Interviewer: The starting design is a 72-residue minibinder against RayT, a REP element-mobilizing transposase from Dyadobacter.

Target: MANTYTQLYIHIVFSVKGRESLISKAWKNDLYAYIGGIILNHRSKPLAINGMPDHIHILVGYSPSTPLPTLVEEIKTSSNKWIKEHFNVVNFNWQKGYGAFSYSRSSLDKLIRYIANQEKHHRKKTFREEYLQMLRDFEVEYKNEYLFDFQEIFAWS

Starting design: DDDDYLFGKLGFEAFEFTKVSGAKNAEELVEKFIAYVRERDSSERTERILRRVVEIFRDDDIVELFEELYFR

Backbone model:
Amino acid sequence: MANTYTQLYIHIVFSVKGRESLISKAWKNDLYAYIGGIILNHRSKPLAINGMPDHIHILVGYSPSTPLPTLVEEIKTSSNKWIKEHFNVVNFNWQKGYGAFSYSRSSLDKLIRYIANQEKHHRKKTFREEYLQMLRDFEVEYKNEYLFDFQEIFAWS
Amino acid sequence: DDDDYLFGKLGFEAFEFTKVSGAKNAEELVEKFIAYVRERDSSERTERILRRVVEIFRDDDIVELFEELYFR
């Protein structure tokens, strides 16, 4: 909208459902590009997309023309179908739920680098350790029974 | 479909390209990215999709963001 001015930068994080749904190094970049296209089609900016076999980080310059839960659901539903059709991972699924954390414009450069360096970050740290630290840093209260079912992944296979 | 996939791929590649391009403004960025893509794929389909992708960098909000993050 021409008279609407926003600076909304959202770091979205979610996880695969289990070992049958691990993302492969061979097609991860194709998946990230597909997700980037969904974000672009919702008038939002895919500033960084990266992850590990068990989870994905998406940094979005977010347009409120699409409600955030709707955007996340479109990403999950469409990418799930696309993975099954293109890479023959017939049992691929994302877990329900996602984390979403807002950032200032001045924080974006550091966050983009953090997302780009996921492989290095996770050599000694699990996704569980990372996600819980994010919840603590943003002072988000949580219940253990509503967290993801976490895998222990340290490298691409 | 294939066009949506190619648009997403090229669009995301343009965002990644911006991070390392050395471009000083949106016009230079677009010129560099067009050259980068054409060197690798000169098909009519890619040209059509590339025109859609470069329109992203005519959005004032995106130009302002890139000026802060990547352009001097």

How does it sit?

Designer: Binder helix 1 lies along the target from D30 and A33 to the strand bearing P46, L47 and I49. Helix 3 touches target L40, and helix 4 reaches target K45, L47, R105 and L108. Every structure and outcome here is a computed prediction, with no affinity measured.

Interviewer: The first trial combines K9->R, E68->R and L69->F. Binder K9 rests on target A33, E68 forms a salt bridge with target R105, and L69 meets target L108. What happens?

Designer: The modelled interaction gets weaker, and no reliable pose emerges. Arginine may be repelled by target R105, but the three edits cannot be separated. The start remains our working design, the best so far, on which each trial builds.

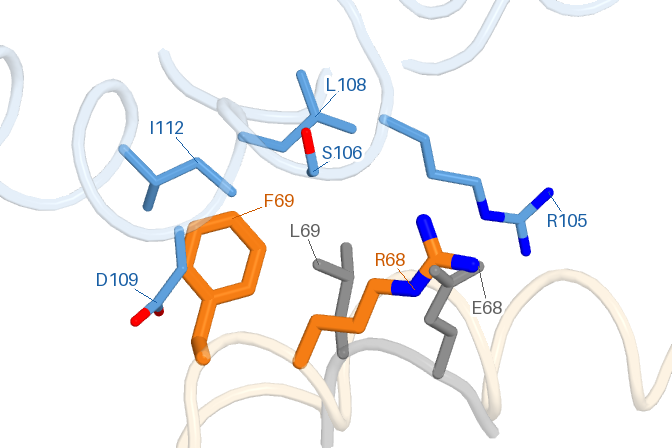
L69->F and E68->R, overlaid on the earlier pose near target R105, L108 and I112, with old side chains gray, new ones orange and target residues blue. Here and below, any dashes link polar atoms that lie close in one sampled model; a bond that most other predictions lack is treated as absent in the text.

Interviewer: What about K19->M? This lysine hydrogen-bonds to the backbone of target L47 and leans on target I112.

Designer: It weakens the modelled interaction, leaving the placement uncertain. Methionine keeps a long chain but lacks the amino group, so the hydrogen bond may matter here.

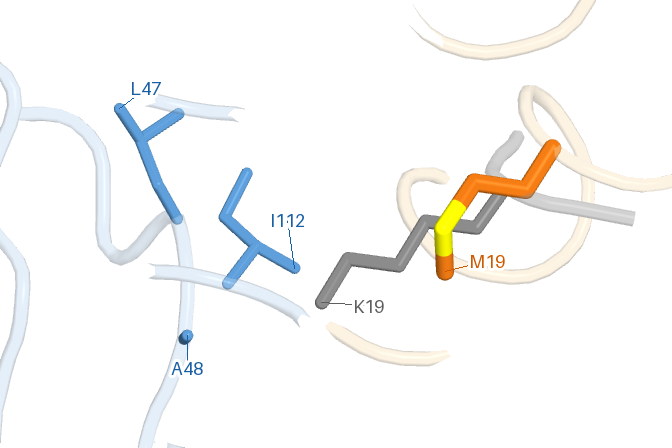
K19->M beside target L47, A48 and I112.

Interviewer: And K19->H, replacing the same lysine?

Designer: The modelled interaction gets much weaker, again without a dependable pose. Histidine can donate a hydrogen bond, but is perhaps too short and rigid to reach. Lysine stays.

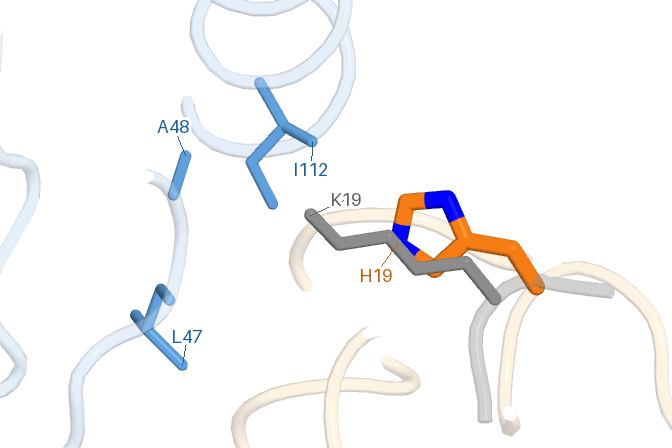
K19->H, overlaid on the earlier pose near target L47, A48 and I112.

Interviewer: Next is Y5->R. The tyrosine hydrogen-bonds to target D30 and lies against target W82.

Designer: The result is a weaker modelled interaction with no clear placement. Arginine could in principle pair with aspartate, so the loss suggests that the aromatic ring matters.

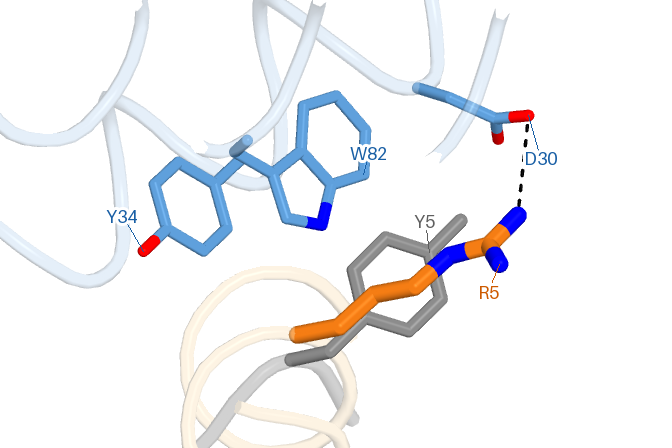
Y5->R near target D30, Y34 and W82.

Interviewer: Now F12->L, A14->G and A26->L together. Binder F12 sits among target A33, P46 and I49, while neither alanine makes steady contact.

Designer: The modelled interaction becomes far weaker, and the pose is unresolved. Leucine may fill the ring's space poorly, and glycine may loosen helix 1, but no single edit can be blamed.

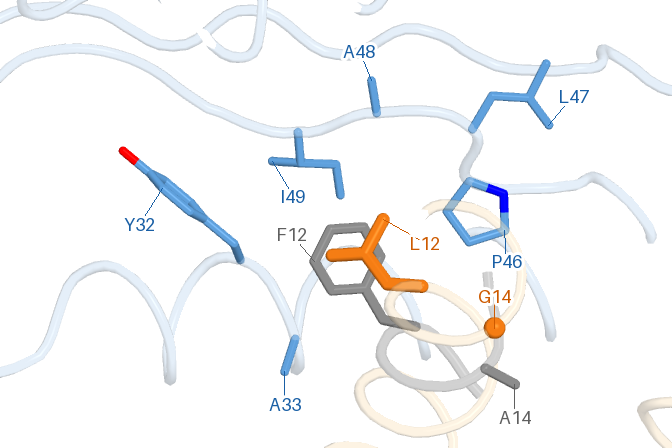
F12->L and A14->G, with target A33, P46 and I49.

Interviewer: What does D4->I do? That aspartate in helix 1 has no lasting target contact.

Designer: It strengthens the modelled interaction and enters the working design. Isoleucine settles against target Y34, G37 and I38, a nonpolar patch that probably suits it better than a charge. Binder Y5 adds packing against target D30 and A33, and binder F7 meets target N41. Meanwhile, binder F15 leaves target K45, and binder K19 loses its hydrogen bond.

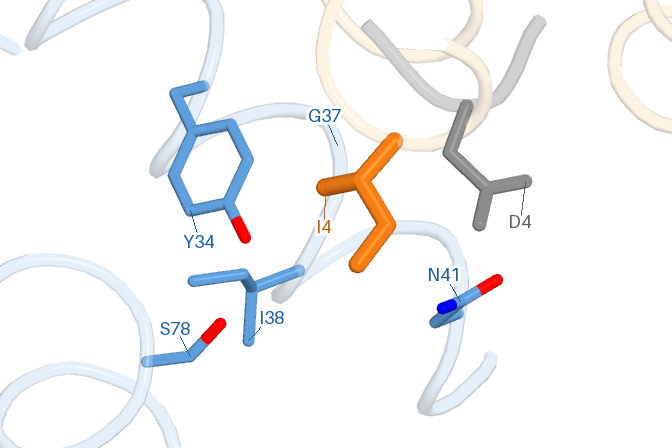
D4->I beside target Y34, G37 and I38.

Interviewer: Then L69->I, where the leucine now touches target L108 and I112.

Designer: The modelled interaction is about the same, so leucine stays. Isoleucine keeps both neighbours and adds target D109, while binder Y5 loses contact with target Y34. Either aliphatic shape seems acceptable.

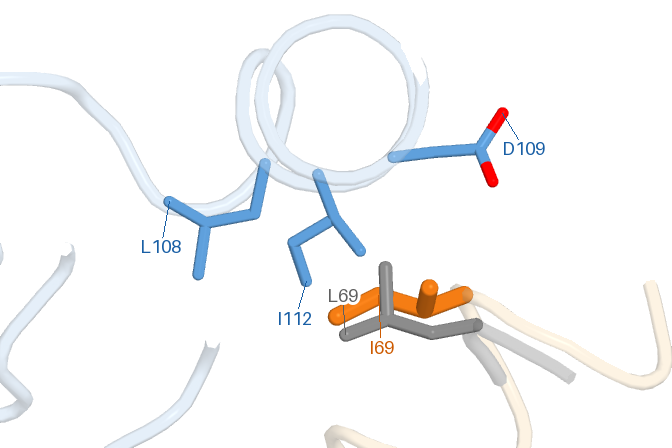
L69->I near target L108, D109 and I112.

Interviewer: How about A26->L, D59->E and I62->F? Of these, only I62 steadily touches the target, at its K45.

Designer: The modelled interaction gets stronger, and all three carry forward. Binder E59, in a loop, forms a salt bridge with target K45, and binder F62 lies against that lysine. Binder L26 makes no steady contact. Glutamate's longer reach and the broad ring are plausible contributors, though neither is isolated.

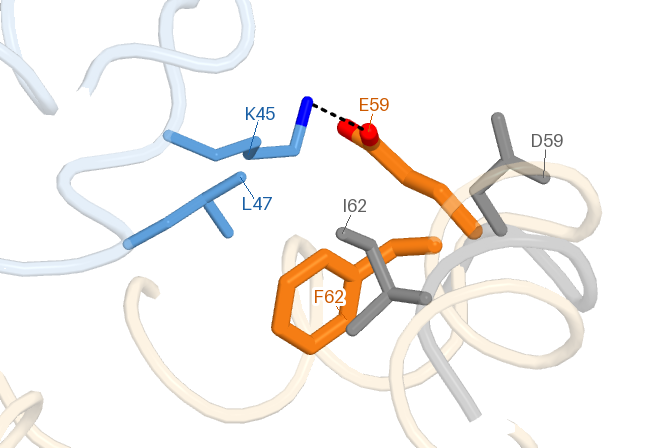
I62->F and D59->E, with target K45 and L47.

Interviewer: Next, E59->N replaces the glutamate paired with target K45.

Designer: That makes the modelled interaction weaker. Asparagine finds no steady partner, and binder I56 also loses touch with target K45. Removing the negative charge near that lysine is the likely cost.

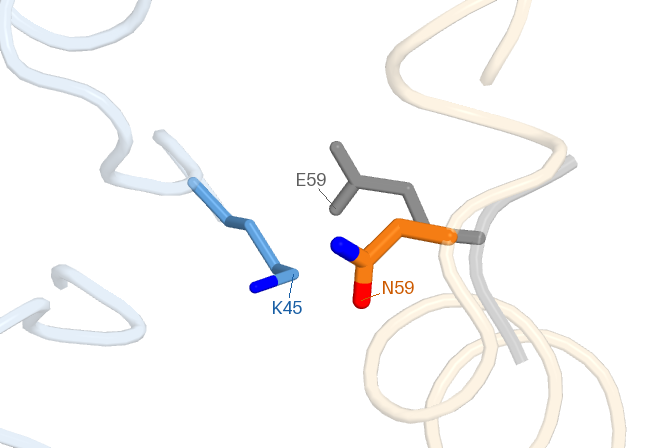
E59->N near target K45.

Interviewer: Consider G8->A, R52->H and E68->D. Binder G8 grazes target A33, G36, G37 and L40, R52 hydrogen-bonds to target N41, and E68 pairs with target R105.

Designer: The modelled interaction is much weaker, with no trustworthy pose. Glycine may let the helices approach so closely that even a methyl group crowds them. The other two edits shorten polar side chains and could also be responsible.

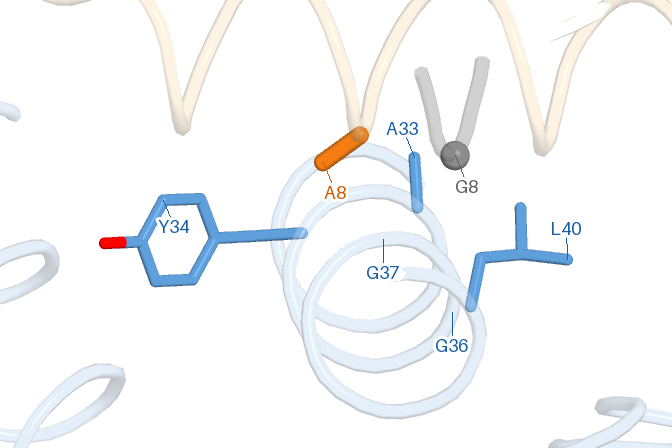
G8->A facing target A33, G36, G37 and L40.

Interviewer: What about F12->D alone? The ring currently touches target A33, G36, P46 and I49.

Designer: A far weaker modelled interaction follows, and the binder cannot be placed reliably. Aspartate probably gives up the packing and puts a charge against a nonpolar surface.

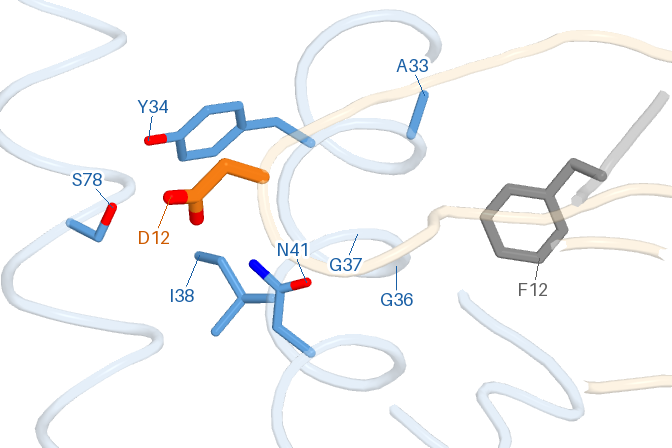
F12->D, overlaid on the earlier pose, with target A33, G36 and G37.

Interviewer: Now F7->W, F12->Y and L69->K. Binder F7 rests on target L40 and N41, F12 occupies that same patch, and L69 brushes target L108, D109 and I112.

Designer: Together they weaken the modelled interaction greatly and leave the pose in doubt. A larger ring, a buried hydroxyl or a new charge could each be at fault.

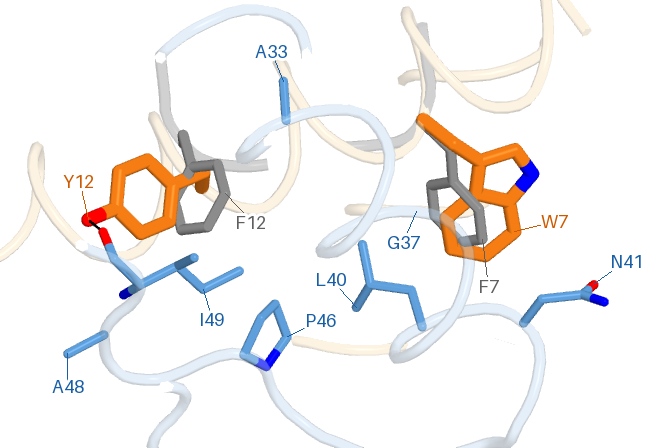
F12->Y and F7->W near target L40, N41, P46 and I49.

Interviewer: What happens with G11->Y? This glycine in helix 1 has no steady target contact.

Designer: The modelled interaction gets much stronger, and the working design takes the edit. Tyrosine lies against target L40 and P46 and hydrogen-bonds to the latter's backbone, although binder F12 lets go of target A33 and G36. The ring likely fills vacant space while its hydroxyl anchors it. Replacing glycine may also steady the helix.

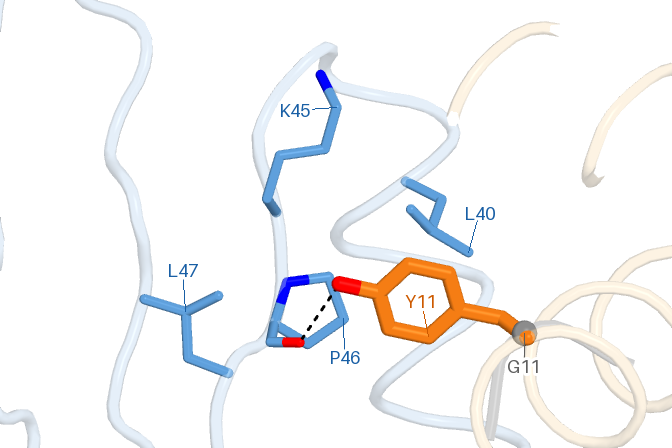
G11->Y beside target L40, K45, P46 and L47.

Interviewer: And Y70->F? That tyrosine only skims target I112.

Designer: There is little change in the modelled interaction, so tyrosine stays. Phenylalanine rests more fully on target I112, and the hydroxyl appears dispensable.

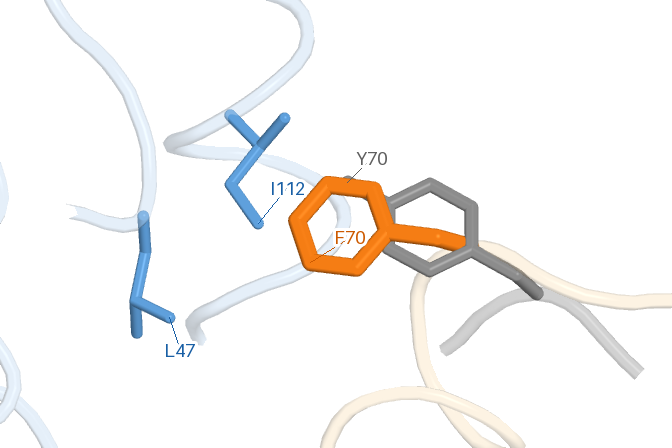
Y70->F near target L47 and I112.

Interviewer: Next comes E68->R by itself, at the salt bridge to target R105.

Designer: The modelled interaction holds about level, and the edit is not kept. Arginine puts a like charge near target R105, and binder L65 loses its packing there, but binder E64 takes over the salt bridge. That exchange may offset the cost.

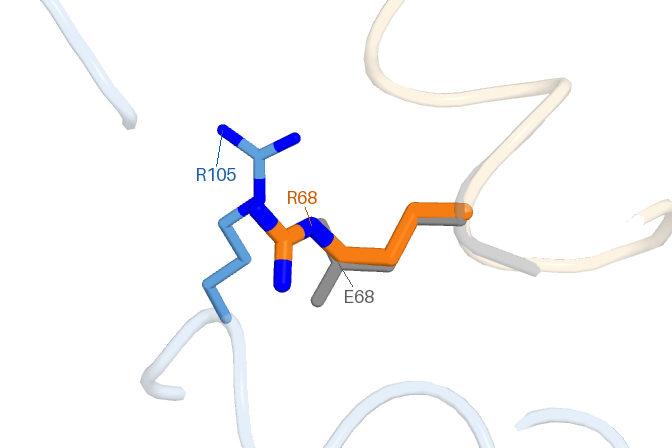
E68->R beside target R105.

Interviewer: What about E59->D, shortening the partner of target K45?

Designer: It leaves the modelled interaction essentially unchanged, and glutamate stays. Aspartate makes no steady contact, and binder F7 loses target N41. Since asparagine fares worse, albeit in an earlier design, nearby negative charge may matter more than a fixed salt bridge. This also cautions against crediting D59->E for the earlier gain.

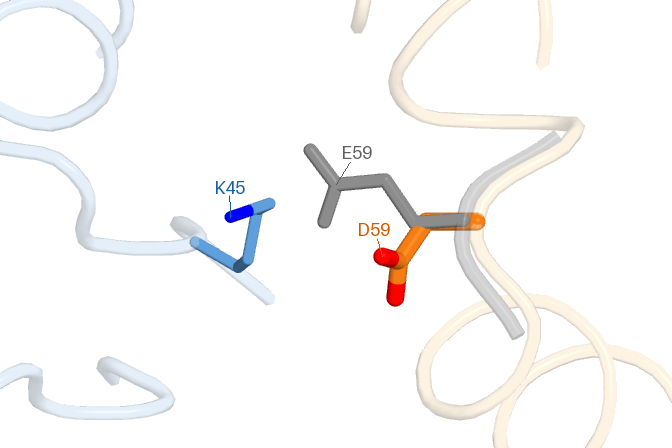
E59->D near target K45.

Interviewer: And L65->A? The leucine, in helix 4, lies against target L47 and R105.

Designer: The modelled interaction gets far weaker. Alanine loses both packing contacts, leaving a backbone hydrogen bond to target R105, while binder F12 regains target A33. Apparently neither replaces leucine's nonpolar bulk.

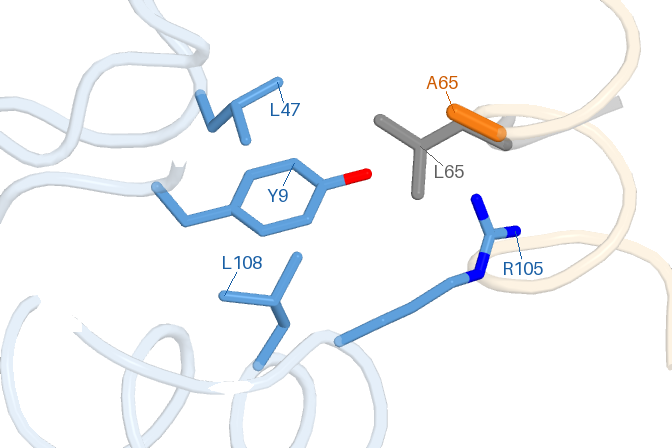
L65->A among target Y9, L47, R105 and L108.

Interviewer: Which design comes out best overall?

Designer: The one carrying D4->I, G11->Y, A26->L, D59->E and I62->F. Its modelled interaction is much stronger than the start's, and its interface is predicted with confidence.

Final design: DDDIYLFGKLYFEAFEFTKVSGAKNLEELVEKFIAYVRERDSSERTERILRRVVEIFREDDFVELFEELYFR

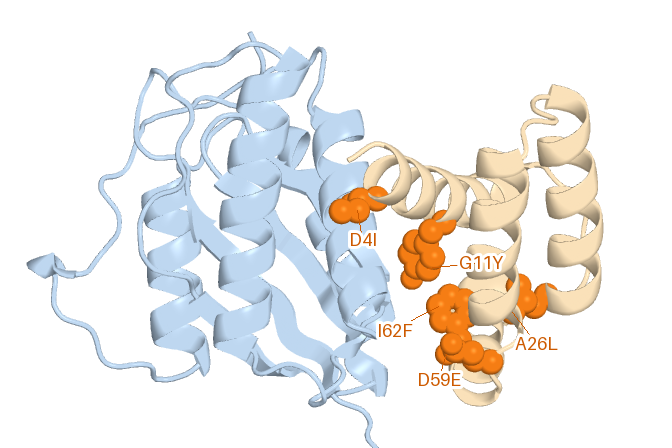
The final complex, with the target pale blue, the binder pale orange and side chains that differ from the start as orange spheres.

Interviewer: So what does this target want from a binder?

Designer: The predictions favor nonpolar and aromatic side chains along binder helix 1. That means isoleucine at 4 against target Y34, G37 and I38, tyrosine at 5 by target D30 and W82, tyrosine at 11 on target L40 and P46, and phenylalanine at 12 on target P46 and I49. They also favor leucine's bulk at binder 65, against target L47 and R105, and an acidic residue at binder 59, near target K45. Binder F7, G8, R52 and F62 belong to the favored design, but none is tested alone.

They disfavor charge at binder 12, arginine at 5, a neutral amide at 59 and alanine at 65, along with methionine or histidine at 19 in the starting design. Binder positions 68, 69 and 70 look more forgiving, each accepting a single edit with little predicted change.